Q: What surface does the nanobody cover on this bacterial DUF86 domain-containing protein?
Target: MSETHNEARYCRRHIQDMIDYCQKVLSNTEGLDHEAFSTDTLVYDATLRNLELIGEAAIHIPGDLRDAHPEIYWRRFIATRNRLVHGYWGIDDDVIWDVIRTDVPRLLPELRNLLNEVNKESG
Starting nanobody: QVKLEESGGGLVQAGGSLRLSCAASERTVSSNPMAWFRQAPGAEREFVAVIKGSDGRTYYADSVKGRFTISRDNAKVTVYLQMNNLKREDTAVYFCAVKKYPGALSRPEAYGYWGQGTQVTVSS

The predicted pose of the binder on its target:
Amino acid sequence: MSETHNEARYCRRHIQDMIDYCQKVLSNTEGLDHEAFSTDTLVYDATLRNLELIGEAAIHIPGDLRDAHPEIYWRRFIATRNRLVHGYWGIDDDVIWDVIRTDVPRLLPELRNLLNEVNKESG
Amino acid sequence: QVKLEESGGGLVQAGGSLRLSCAASERTVSSNPMAWFRQAPGAEREFVAVIKGSDGRTYYADSVKGRFTISRDNAKVTVYLQMNNLKREDTAVYFCAVKKYPGALSRPEAYGYWGQGTQVTVSS
Repeated sequence: MSETHNEARYCRRHIQDMIDYCQKVLSNTEGLDHEAFSTDTLVYDATLRNLELIGEAAIHIPGDLRDAHPEIYWRRFIATRNRLVHGYWGIDDDVIWDVIRTDVPRLLPELRNLLNEVNKESG
Repeated sequence: QVKLEESGGGLVQAGGSLRLSCAASERTVSSNPMAWFRQAPGAEREFVAVIKGSDGRTYYADSVKGRFTISRDNAKVTVYLQMNNLKREDTAVYFCAVKKYPGALSRPEAYGYWGQGTQVTVSS
């Protein structure tokens, strides 16, 4: 097994992780309105954790690959993760709601396309 | 440092009303969610109501919807809880709190500033 196969496997793993976390955000929040989401401690906490993990996985995707795919809002998800990790006061439920209703649904198909491209190039 | 002072608690007959007040020491929290929680003896602290500082939206625990109203007077940096049609199960110490950390609006751990509490006792 060459170093190139290990690098491709590493990248595919992180892309797949992002996909999985996006799916958890969407399934956990399905059918909720803003009030229900903002006052459900279990769903809210799980959503914050999944958003944190999305951004963390994005950090581990190579910078060259991220730069080649500007349609993916890498910086927004990484910044969200950084704010959540530091417990920053400025993140409120309106921001989180916008991310889960707008950014995550957009991100998921873009990640699936990226994974398909990475699979074809390695294979 | 933000200090919160609750007032307006007391003894009231079932079906009666009380109005709780919570005064914040600083106007810097006027944009933060402010909430009421309550704790009955031997129970965990329970979310009651929250008012968001940004746009004044309000949310309520199901057990108090339609009976309790949270409001804010920004000129005094004061939050109120109007409690109508009180029931025995509403008996508790009521706490005012200001949200400080990420977390659900109903999660006590998301709140970093707390008042001392005011006792509400509902008699039969």

A: It covers helical target residues including Glu35, Ser38, Thr39, Thr41, Tyr44 and Asp45, a loop around Trp89, and the acidic pair Asp93 and Asp94, mainly using CDR2 and CDR3. Numbering is sequential along each chain, with no antibody scheme. All structures and binding effects here are computed rather than measured, and may be mistaken. Each variant is compared with the incumbent, the best design so far, initially the starting nanobody.

Q: What does K52I do in the binder's CDR2?

A: Lys52 forms salt bridges with the target's Asp93 and Asp94. The replacement sharply reduces predicted binding, and no reliable pose emerges. Isoleucine probably leaves those carboxylates without a compensating charge.

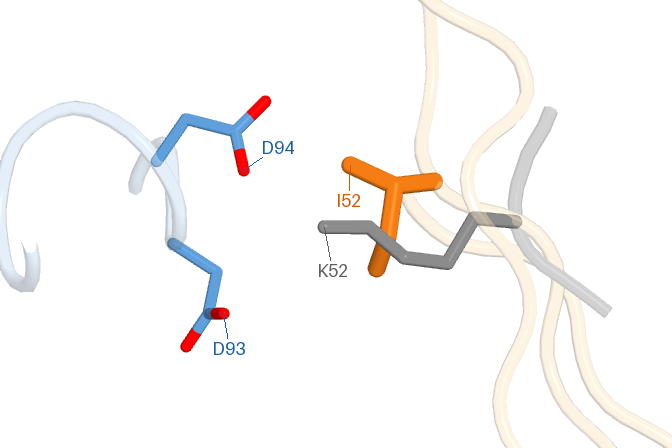
K52I beside target Asp93 and Asp94, with the old side chain gray, the new one orange and target residues blue. Throughout, dashed lines are the polar contacts of just the one model drawn; the text goes by what most predictions agree on, which may be fewer bonds.

Q: What about S106R, in CDR3?

A: Ser106 rests against the target's Thr39 and hydrogen-bonds to its backbone. The calculation strongly disfavors the variant and cannot place it confidently. Arginine is probably too long for a spot where a small hydroxyl reaches the main chain.

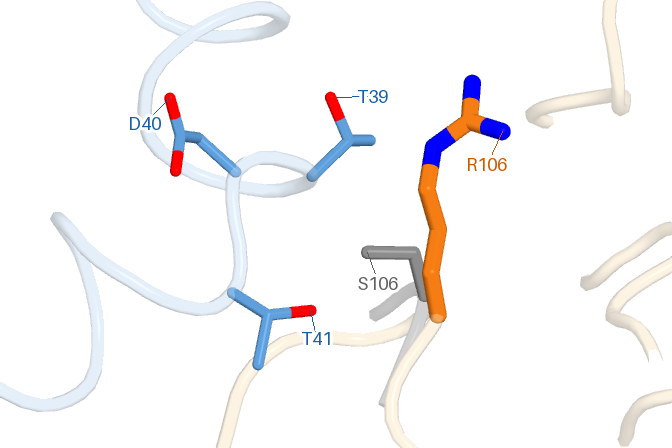
S106R with target Thr39, Asp40 and Thr41.

Q: And R107S, next door?

A: Arg107 lies against the target's Thr41 and forms a salt bridge with Asp45. Predicted binding is essentially unchanged. Serine keeps only the Thr41 contact, suggesting that arginine's bridge brings little net gain, perhaps because pairing charges costs them their surrounding water.

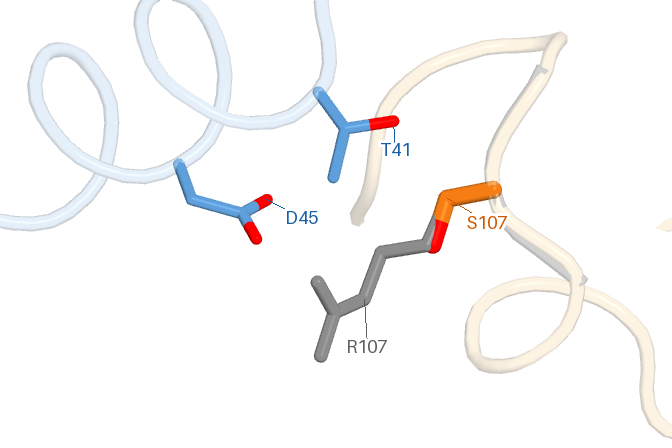
R107S with target Thr41 and Asp45.

Q: How does Y101L fare?

A: Tyr101, in CDR3, only grazes the target's Trp89. The variant ranks about level with the incumbent. Leucine makes no lasting target contact, so the aromatic ring seems to contribute little.

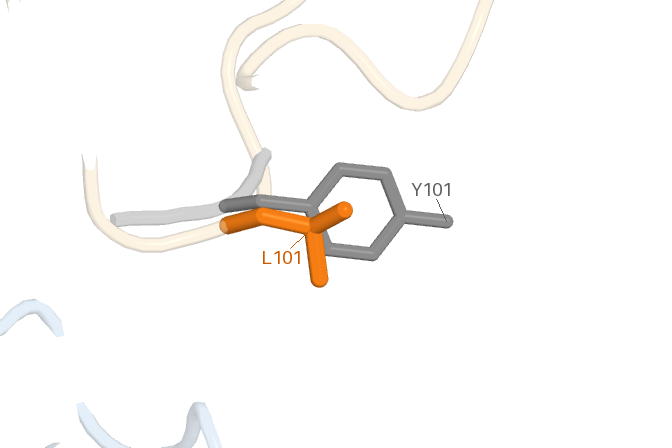
Y101L, with no target residue near enough to be drawn.

Q: What happens with A104Y?

A: Ala104, also in CDR3, nestles against the target's Thr41 and Tyr44. Tyrosine is predicted to destabilize the complex severely, and no dependable pose is found. A space that suits a methyl group likely cannot hold a ring.

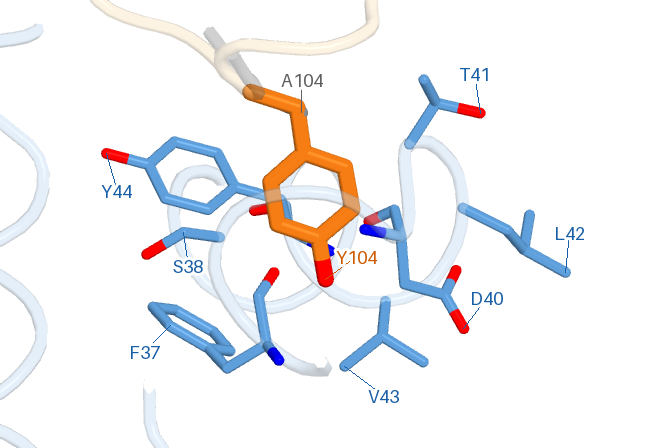
A104Y laid onto the earlier design's pose, with target residues including Ser38, Thr41 and Tyr44.

Q: And G103M, just before it?

A: Gly103 lightly brushes the target's Tyr44, Asp45 and Leu48. This variant ranks far lower, with its placement uncertain. Light contact need not mean spare room: a side chain may collide with the target, or the loop may need a backbone shape that glycine adopts most easily.

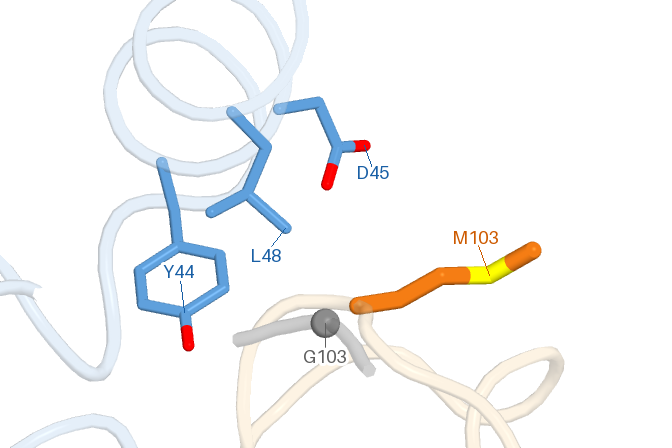
G103M with target Tyr44, Asp45 and Leu48.

Q: Back in CDR2, what does Y59I do?

A: Tyr59 leans on the target's Glu35 and Thr39. Predicted binding is reduced. Isoleucine still meets Glu35 but loses Thr39, so the broader ring is probably needed to span both.

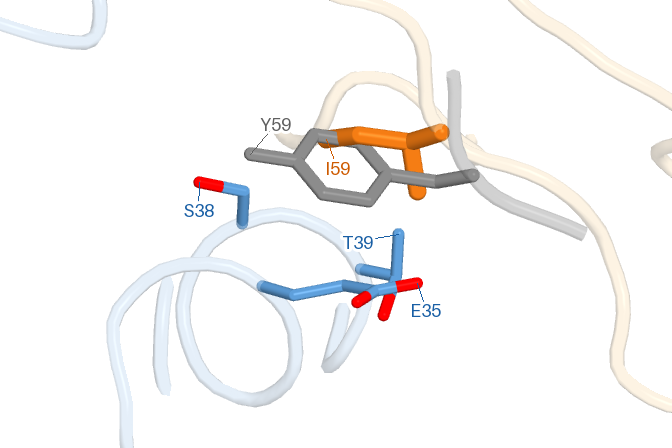
Y59I with target Glu35, Ser38 and Thr39.

Q: What about Y59E at the same position?

A: The incumbent still has tyrosine against the target's Glu35 and Thr39. Glutamate is heavily disfavored by the calculation, which settles on no trustworthy pose. Besides giving up the ring, it brings a negative charge near Glu35, which may explain why it fares worse than isoleucine.

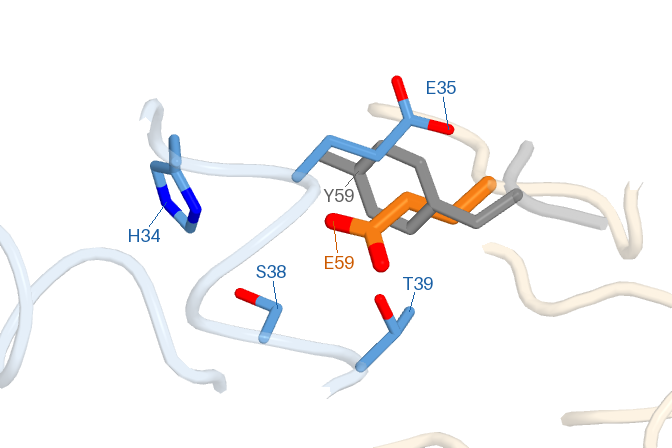
Y59E with target His34, Glu35, Ser38 and Thr39.

Q: How does R107K compare?

A: Arg107 again starts with its contact to the target's Thr41 and its salt bridge to Asp45. Predicted binding is improved, and this variant becomes the incumbent. Lysine keeps both interactions, so the contacts don't explain the gain. Its slimmer tip may simply fit more easily.

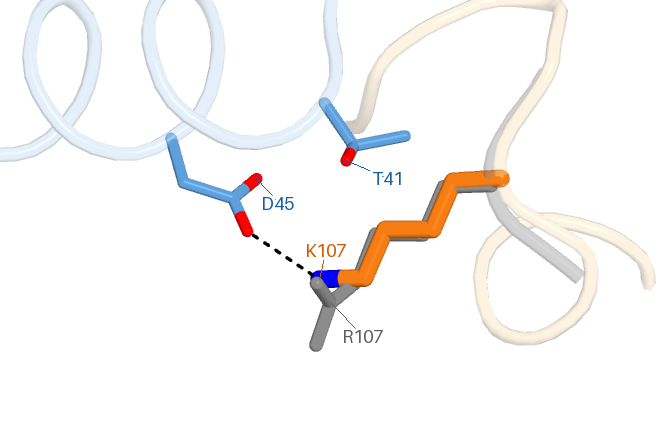
R107K with target Thr41 and Asp45.

Q: With Lys107 carried forward, what does R57K do?

A: Arg57, in CDR2, forms a salt bridge with the target's Asp94. The variant ranks lower. Lysine holds no steady target contact, although the binder's Ser54 gains a hydrogen bond to Asp94 and its Pro102 meets target Leu84. Charge alone seems insufficient here, where arginine's reach and forked tip probably matter.

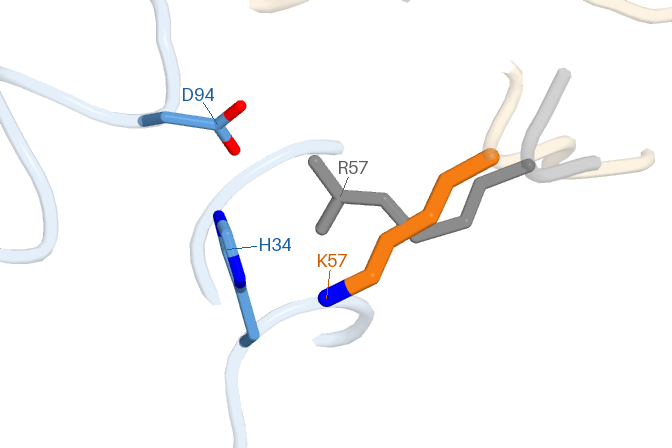
R57K with target His34 and Asp94.

Q: What does S106R do on this incumbent?

A: Ser106 starts out against the target's Thr39, hydrogen-bonded to its backbone. Predicted binding again falls steeply, with no credible pose. Having lysine next door apparently makes no more room for arginine.

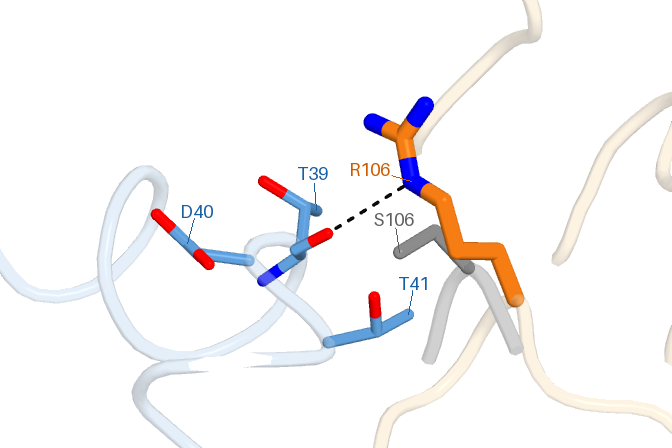
S106R with target Thr39, Asp40 and Thr41.

Q: And R57Y?

A: This replaces the arginine paired with the target's Asp94. The calculation disfavors it by a wide margin. Tyrosine lies against target Glu35 instead, and the binder's Tyr59 loses that contact. The binder's Lys52 gives up its bridge to target Asp93, while Lys99 gains one. Binder Pro102 reaches target Leu84, and binder Asp55 moves away from the like-charged Asp94. These shifts apparently cannot make up for the lost bridges.

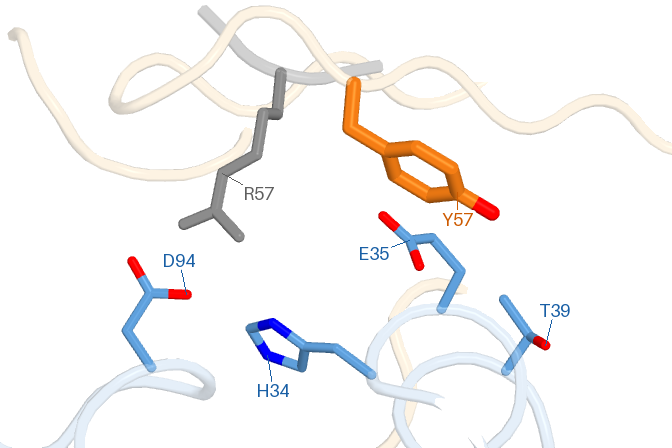
R57Y with target His34, Glu35, Thr39 and Asp94.

Q: How does K52L fare?

A: Lys52 bridges the target's Asp93 and Asp94. Leucine is predicted to destabilize the complex greatly, leaving its geometry unresolved. Isoleucine behaves alike, which points to the missing charge more than to the shape of the replacement.

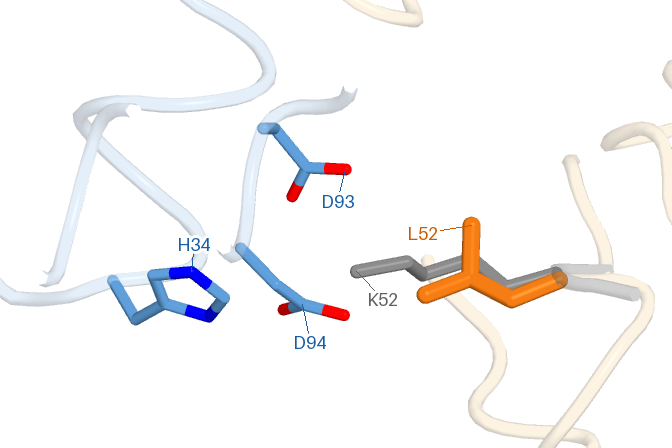
K52L laid onto the earlier design's pose, with target His34, Asp93 and Asp94.

Q: What about L105A, in CDR3?

A: Leu105 sits against the target's Ser38 and Asp93, and its backbone hydrogen-bonds to that of Ser38. The variant ranks far below the incumbent and cannot be positioned reliably. Alanine could in principle make the same backbone bond, so leucine's bulk is probably what holds this segment in place.

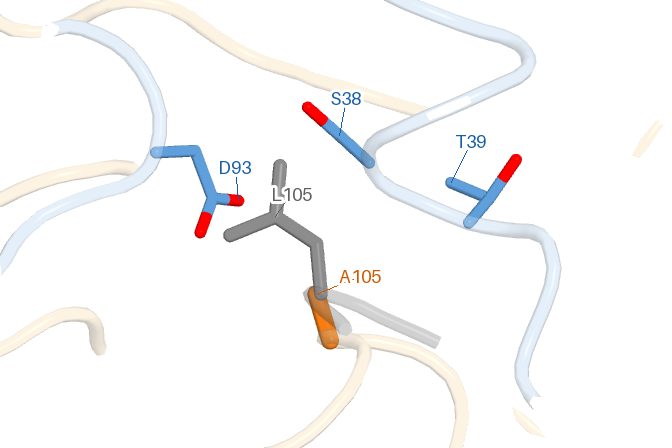
L105A with target Ser38, Thr39 and Asp93.

Q: What happens with P102E?

A: Pro102, in CDR3, touches the target's Gly87. The calculation favors the replacement, which joins Lys107 in a new incumbent. Glutamate lies along the target's Leu84 and Gly90 and hydrogen-bonds to the Ile91 backbone. The binder's Lys100 gains a contact with target Tyr88 and a main-chain hydrogen bond with Gly90, and its Lys52 adds a salt bridge to Asp92. A carboxylate can accept a bond from a backbone NH, which may suit it even to this acidic target. Removing proline's constraint may also let the loop settle closer.

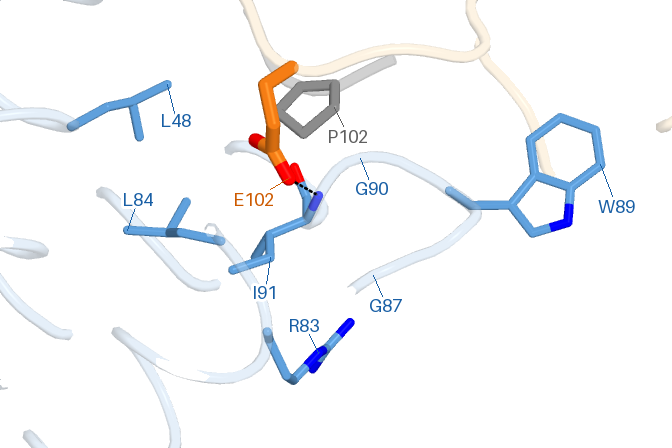
P102E with target residues including Leu84, Gly87, Gly90 and Ile91.

Q: With Glu102 in place, what does G103E do?

A: Gly103 makes only glancing contact with the target's Tyr44, Asp45 and Leu48. Predicted binding is greatly reduced, and no convincing pose appears. Repulsion from Asp45 may contribute, but neutral methionine is also disfavored, so crowding or backbone strain is the likelier shared cause.

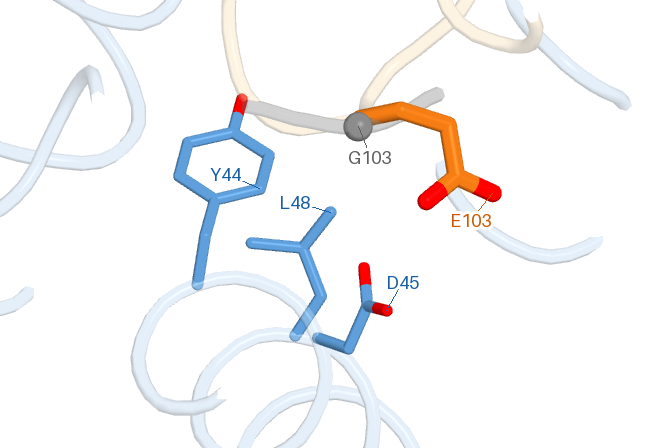
G103E with target Tyr44, Asp45 and Leu48.

Q: And R57Y on this incumbent?

A: Arg57 still pairs with the target's Asp94. The variant ranks much lower, this time without a reliable pose. The added contacts around the binder's Glu102 do not appear to make that salt bridge dispensable.

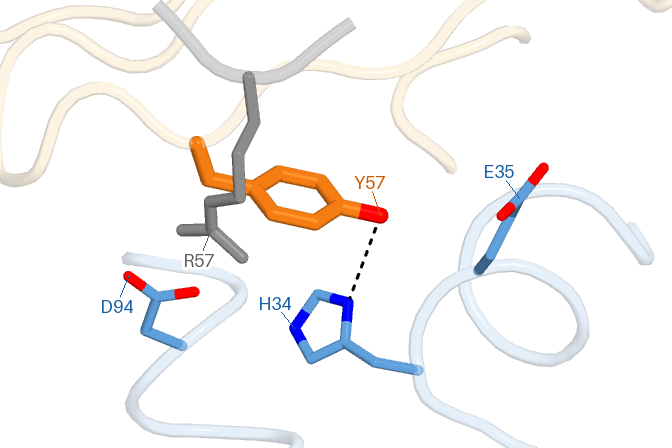
R57Y with target His34, Glu35 and Asp94.

Q: What does L105P do?

A: Leu105 contacts the target's Ser38 and Asp93, with a main-chain hydrogen bond to Ser38. Proline is predicted to destabilize the complex substantially. It touches target Tyr44 and Asp93 but loses Ser38 and the hydrogen bond.

The binder's Lys100, Ala104 and Tyr113 also lose, respectively, the backbone bond to target Gly90 and contacts with Thr39 and Trp89. Its Pro33, Ser54 and Tyr59 gain interactions with target Trp89, Asp92 and Ser38. Like alanine, proline lacks leucine's reach, and it has no backbone NH to donate, so the loop probably sits differently.

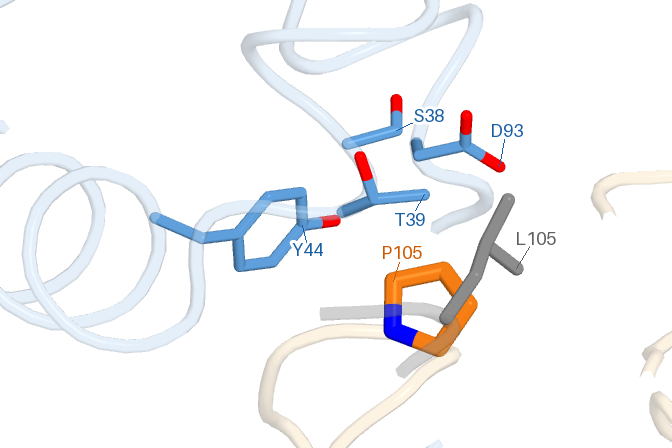
L105P with target Ser38, Thr39, Tyr44 and Asp93.

Q: Which design is best overall?

A: The one carrying R107K and P102E, which ranks higher than the start and has a confidently predicted interface.
Final nanobody: QVKLEESGGGLVQAGGSLRLSCAASERTVSSNPMAWFRQAPGAEREFVAVIKGSDGRTYYADSVKGRFTISRDNAKVTVYLQMNNLKREDTAVYFCAVKKYEGALSKPEAYGYWGQGTQVTVSS

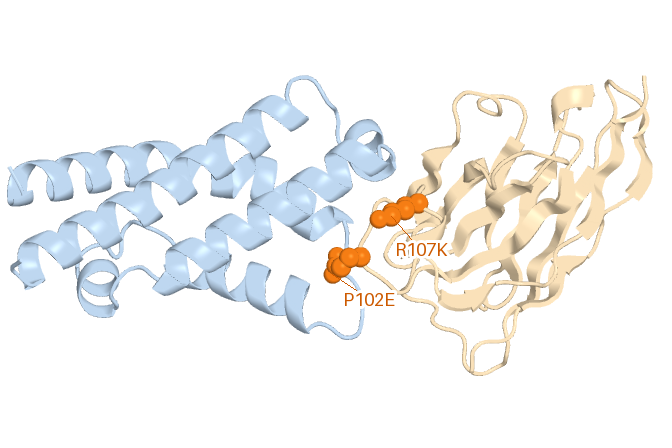
The whole final complex, with the target pale blue, the binder pale orange and side chains that differ from the start as orange spheres.

Q: What does this target want from a binder?

A: In CDR2, the predictions favor positive charge facing the target's Asp92, Asp93 and Asp94, with lysine at 52 and specifically arginine at 57. They also favor Tyr59 spanning the target's Glu35 and Thr39.

In CDR3, they favor a close fit: small residues at 103, 104 and 106, and leucine at 105 bonded through its backbone to target Ser38. Glutamate at 102 suits the target's loop backbone at Ile91. Lysine is preferred at 107, facing target Asp45, although serine does about as well as arginine there. Position 101 tolerates leucine. The binder's Asn32, Lys100 and Tyr113 contact target Trp89 and its Lys65 pairs with Glu35, but their importance is untested.

The predictions argue against uncharged replacements at binder positions 52 and 57, an acid at 59, larger side chains at 103, 104 or 106, and alanine or proline at 105.